Scientist: The target is bacterial holo-[acyl-carrier-protein] synthase: MLGCDIIEIERIEKSILKFGDNFLKHILSDNEIVLYNKRGKKAEFAAGRFAAKEAVSKALGTGIGIDYRFTDIEILPNEHGKPYVYLKSQKKENIEISISHSRMNAVAVCIIKEAE

The starting antibody Fv, with heavy (HC) and light (LC) chains each numbered sequentially, is: VH: DVQLQESGPSLVKPSQTLSLTCSVTGDSLTIGFWSWIRKFPGNRLEYMGYVFYDGSAYYNPSLKSRISITRDTSKNQYYLDLNSVTTEDTATYYCANMLDEYWGQGTLVTVSA VL: DIVLTQSPATLSVTPGNSVSLSCRASQSVSNRLHWYQQKSHESPRLLIKFASESVSGIPSRFSGSGSGTDFTLSINSVETEDFGMYFCQQDGQQPLTFGGGTKLEIK

Colleague: Every structure and binding outcome here is computed, and nothing is measured.

Scientist: HC Y50 packs against and hydrogen-bonds to target H26, and LC R32 hydrogen-bonds to target K18's backbone. Does HC Y50S + LC R32Y gain or lose affinity?

Colleague: It is predicted to lose a great deal. No reliable pose emerges, so the new contacts are unknown and neither substitution can be singled out.

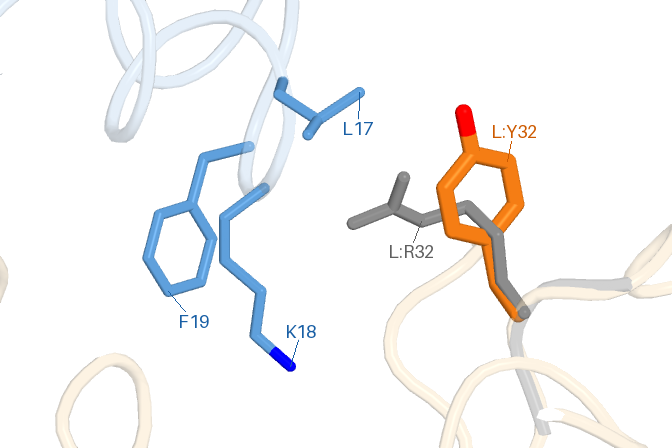
LC R32Y, overlaid on the earlier pose near target L17, K18 and F19, with the old side chain gray, the new orange and target residues blue. Only one of the repeated predictions is pictured each time, with dashes for its possible hydrogen bonds; the text goes by what most predictions agree on, which may be fewer bonds.

Scientist: HC L99 rests against target K14, S15, K18 and F19. Weaker or stronger with HC L99A + LC R32L?

Colleague: Weaker, in the prediction. Of those residues, alanine reaches only K18, while the LC leucine grazes target L17. HC D100 also loses its salt bridge to target K14. Reduced coverage of this helix may be the cost.

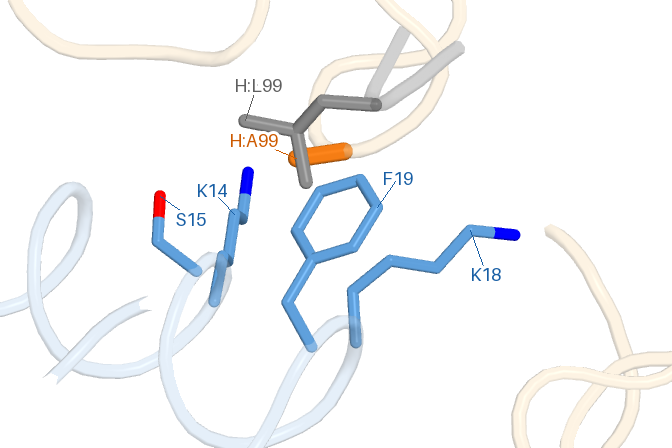
HC L99A beside target K14, S15, K18 and F19.

Scientist: LC L96 has no steady target contact. Does LC L96F strengthen binding?

Colleague: No, predicted binding stays about the same. The ring only brushes target N22, probably too lightly to matter.

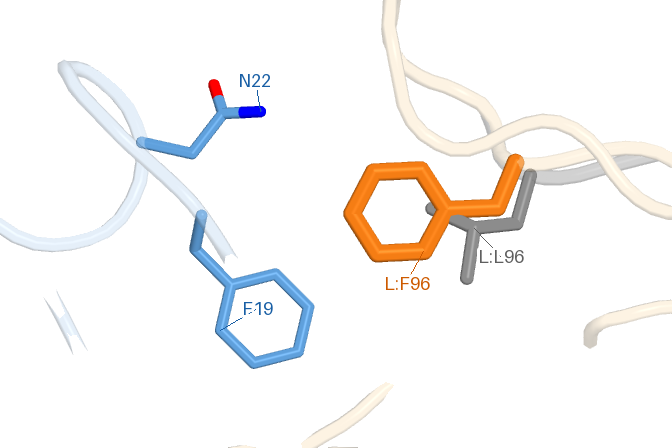
LC L96F near target F19 and N22.

Scientist: HC S56 hydrogen-bonds to target H26 and lies against R69. Briefly, HC S56A and binding?

Colleague: Practically no predicted effect. Alanine keeps the R69 contact, and the hydrogen bond appears dispensable.

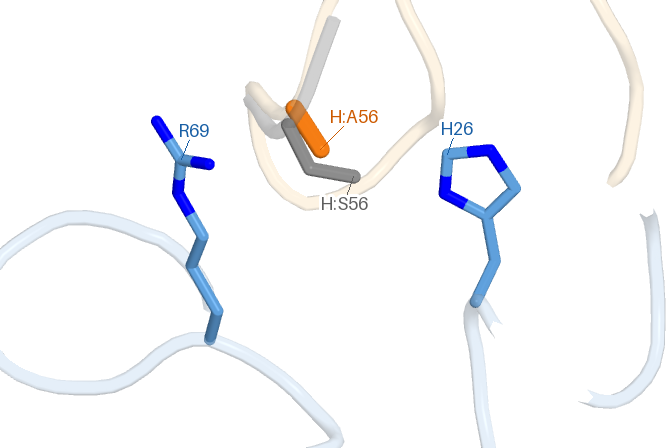
HC S56A with target H26 and R69.

Scientist: Back to HC Y50, on target H26. Does HC Y50T alone leave binding intact?

Colleague: No, it impairs predicted binding. Threonine makes no lasting contact, and HC F33 and HC F52 lose some packing too. The large ring seems to support this aromatic cluster.

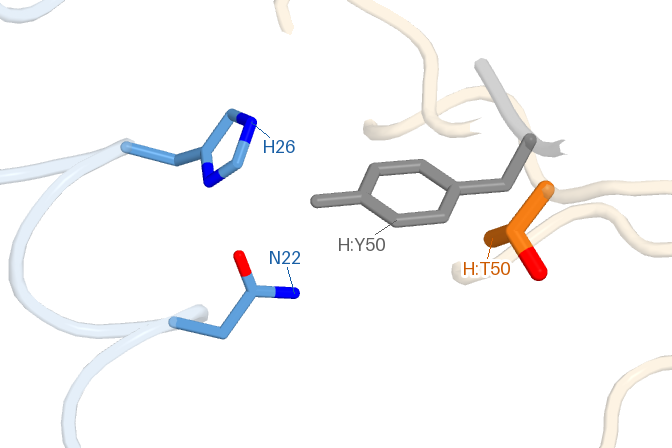
HC Y50T near target N22 and H26.

Scientist: HC F33 packs against target F19, N22, F23 and H26, while HC M98 grazes K18 and F19. Does HC F33V + HC M98W gain or lose affinity?

Colleague: The predicted loss is large, with no trustworthy pose. Valine may leave a gap or tryptophan may crowd the site, but their effects can't be separated.

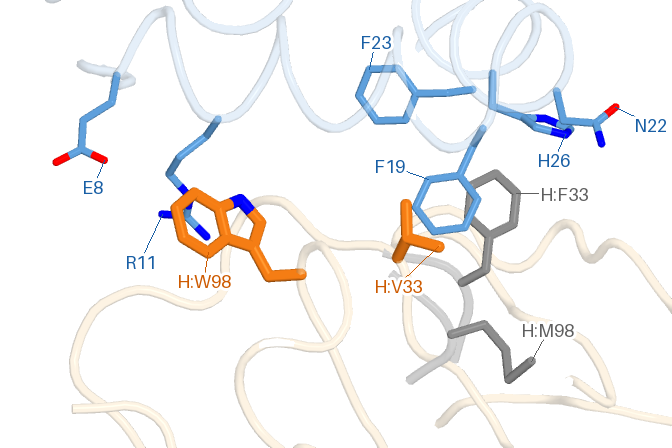
HC F33V + HC M98W with target E8, R11, F19, N22, F23 and H26.

Scientist: LC D91 forms a salt bridge with target K18. Weaker or stronger with LC D91T?

Colleague: Stronger, as modelled, so this becomes the parent sequence. Threonine has no steady contact here, and the HC D100 bridge to target K14 goes, but HC M98 settles against target F19. Perhaps burying the aspartate costs more than its salt bridge repays.

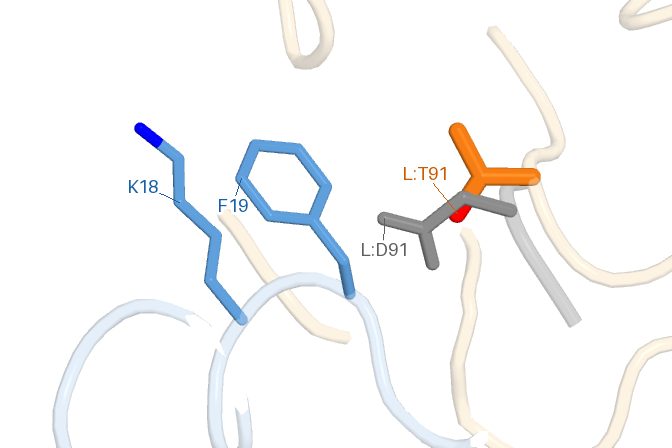
LC D91T near target K18 and F19.

Scientist: HC I31 touches target F23 and F50. HC F52 touches target F23, H26, I27 and F70. HC D54 meets target I64, R69 and F70, hydrogen-bonding to F70's backbone. Does HC I31V + HC F52Y + HC D54S strengthen binding?

Colleague: No, predicted binding gets much weaker. Valine keeps its packing and adds a backbone hydrogen bond to target R11. However, tyrosine loses F70 and serine retains only I64, so I suspect the loosened grip around target R69 and F70.

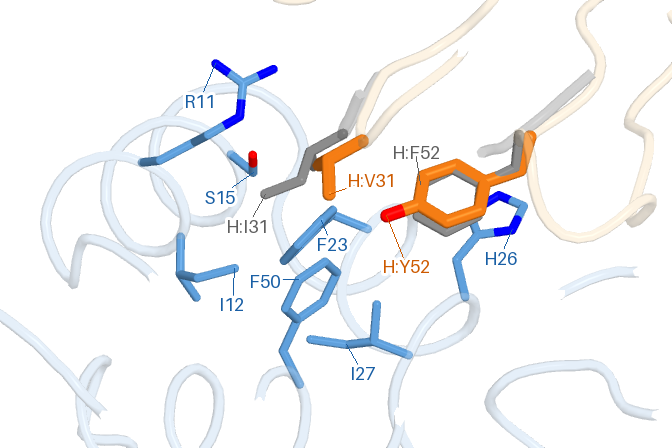
HC I31V + HC F52Y with target R11, I12, S15, F23, H26, I27 and F50.

Scientist: Neither LC S30 nor LC Q93 steadily touches the target. Briefly, LC S30G + LC Q93G and binding?

Colleague: No real change is predicted. LC G30 stays clear and LC G93 just skims target N22, suggesting that both side chains are peripheral.

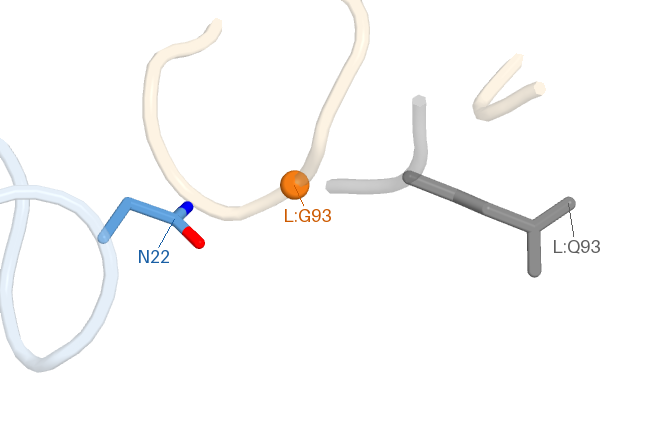
LC Q93G near target N22.

Scientist: HC Y50 offers target H26 both a ring and a hydroxyl. Does HC Y50F leave binding intact?

Colleague: Yes, essentially untouched in the prediction. Phenylalanine still packs on H26, without the hydrogen bond. Given the threonine result, the ring is probably what counts.

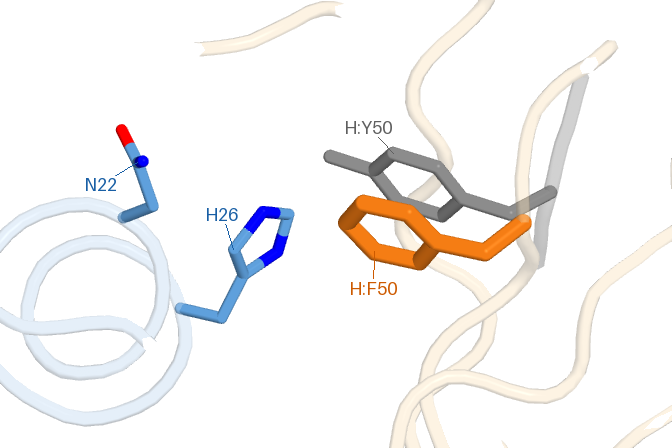
HC Y50F beside target N22 and H26.

Scientist: In the parent sequence, HC E101 forms a salt bridge with target K18. Does HC E101T gain or lose affinity?

Colleague: Neither, by the prediction. Threonine hardly reaches K18, so that charge pair apparently adds little.

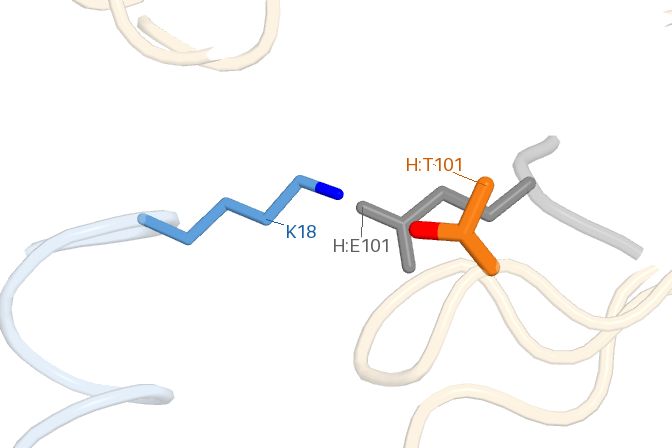
HC E101T near target K18.

Scientist: HC M98 now packs against target F19, and LC R32 still bonds to target K18's backbone. Weaker or stronger with HC M98L + LC R32L?

Colleague: Predicted binding is about level. HC L98 makes a backbone hydrogen bond to K18, and LC L32 lightly touches target L17 and K18. The arginine looks replaceable, which hints that HC L99A caused the earlier loss.

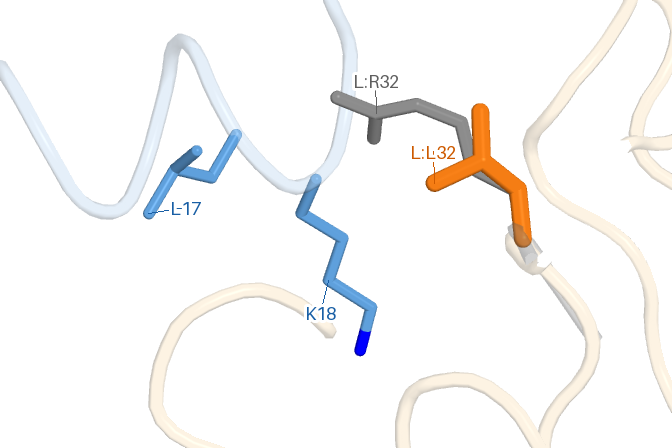
LC R32L near target L17 and K18, with the old binder overlaid on the new pose.

Scientist: HC F33 and HC F52 share target F23 and H26, and LC F50 lies against target K18. Does HC F33W + HC F52W + LC F50Y strengthen binding?

Colleague: No, it is expected to be far weaker. HC W33 loses target N22 and H26, HC W52 loses target I27, and LC Y50 shifts to target L17. The larger rings may fit this patch poorly.

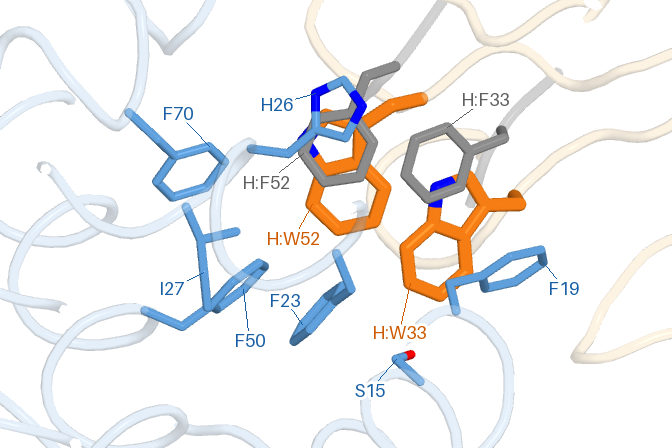
HC F33W + HC F52W with target S15, F19, F23, H26, I27, F50 and F70.

Scientist: HC G32 and HC Y58 lack steady target contacts. Briefly, HC G32D + HC Y58F and binding?

Colleague: The pair improves predicted binding and joins the parent sequence. Aspartate forms a salt bridge with target K18, phenylalanine stays out of contact, and HC T30 gains contacts with target R11, K14 and S15. An acid plausibly suits this basic helix, though its effect isn't isolated.

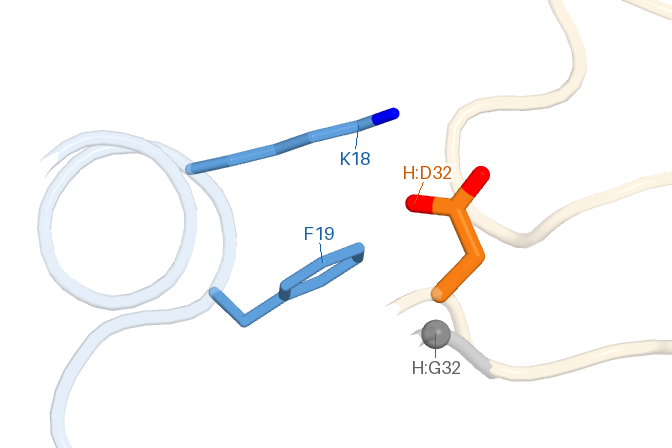
HC G32D near target K18 and F19.

Scientist: HC I31 now contacts target R11, S15, F23 and F50. HC Y50 holds target H26, and HC L99 touches target K18. Does HC I31Y + HC Y50N + HC L99Y leave binding intact?

Colleague: No, predicted binding suffers badly. HC Y31 reaches target I7 but leaves F23, HC Y99 spreads over target R11, K14, S15 and F19, and asparagine loses H26. Removing the HC Y50 ring again is a likely contributor.

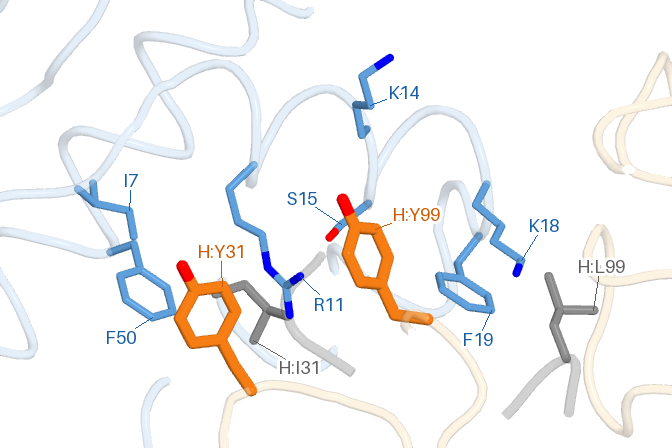
HC I31Y + HC L99Y with target I7, R11, K14, S15, K18, F19 and F50.

Scientist: HC I31 keeps those contacts in the parent sequence, HC F33 spans target F19, N22, F23 and H26, and LC G92 has no steady partner. Does HC I31V + HC F33L + LC G92S gain or lose affinity?

Colleague: It gains predicted affinity, and all three carry forward. Valine packs on target F23 and F50, leucine keeps only F19, and serine grazes N22. Target R11 now meets HC V31's backbone, HC D32's charge and HC L99. Smaller side chains may let the loop seat better, but no single substitution earns the credit.

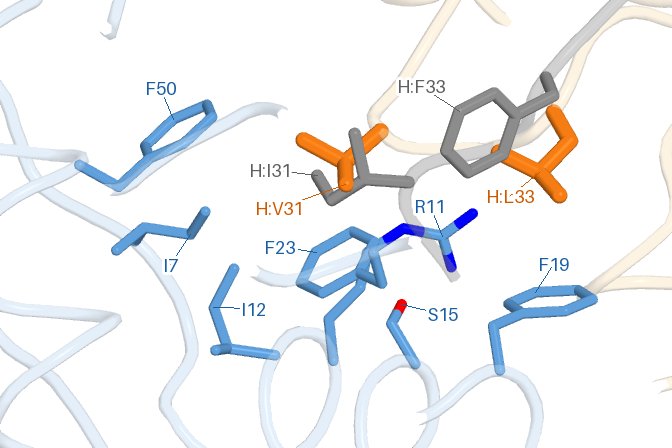
HC I31V + HC F33L with target I7, R11, I12, S15, F19, F23 and F50.

Scientist: HC L33 touches just target F19. Weaker or stronger with HC L33W?

Colleague: Much weaker, in the prediction. Tryptophan reaches target F23 as well, but HC V31 loses its contact there. As in the earlier tryptophan design, it seems too bulky.

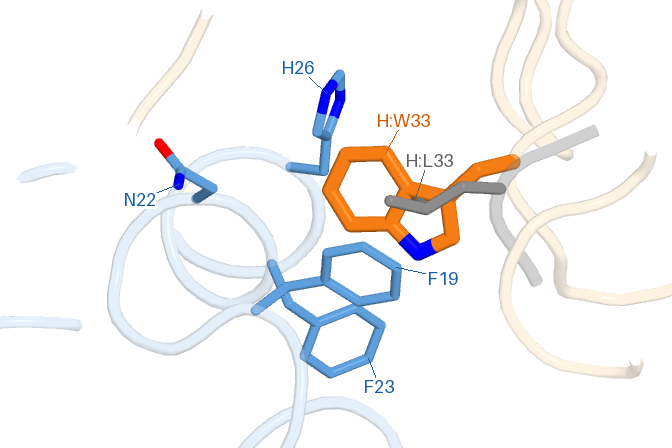
HC L33W with target F19, N22, F23 and H26.

Scientist: Which design is best overall?

Colleague: The one carrying HC I31V + HC G32D + HC F33L + HC Y58F + LC D91T + LC G92S, predicted to bind far better than the start: VH: DVQLQESGPSLVKPSQTLSLTCSVTGDSLTVDLWSWIRKFPGNRLEYMGYVFYDGSAFYNPSLKSRISITRDTSKNQYYLDLNSVTTEDTATYYCANMLDEYWGQGTLVTVSA VL: DIVLTQSPATLSVTPGNSVSLSCRASQSVSNRLHWYQQKSHESPRLLIKFASESVSGIPSRFSGSGSGTDFTLSINSVETEDFGMYFCQQTSQQPLTFGGGTKLEIK

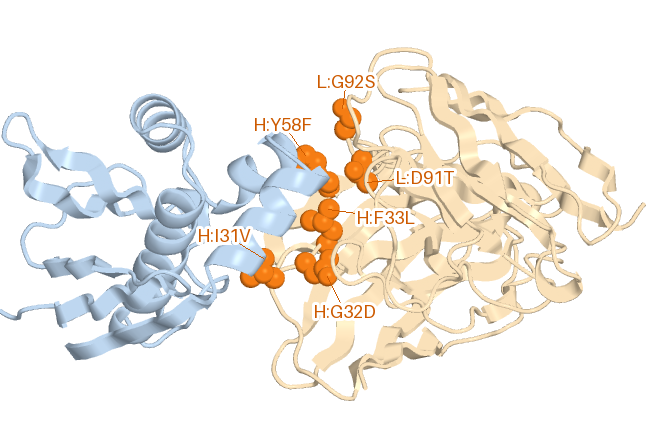
The final complex, target pale blue and binder pale orange, with side chains that differ from the start as orange spheres.

Scientist: What does this target want from a binder?

Colleague: The predictions favor moderately sized hydrophobic side chains, valine at HC 31 and leucine at HC 33, against target F19, F23 and F50, with an aromatic ring at HC 50 on target H26. They support keeping HC F52 and HC D54 around target F70. HC Y53, never varied, packs nearby and hydrogen-bonds to target E54.

Along the basic helix, they favor leucine at HC 99 and an acid at HC 32, which ends up paired with target R11. Yet at LC 91, beside target K18, neutral threonine is preferred, so a salt bridge isn't automatically an asset. Avoid tryptophan at HC 33 and small polar residues at HC 50, and be wary of shrinking HC L99 or changing HC F52 and HC D54 together.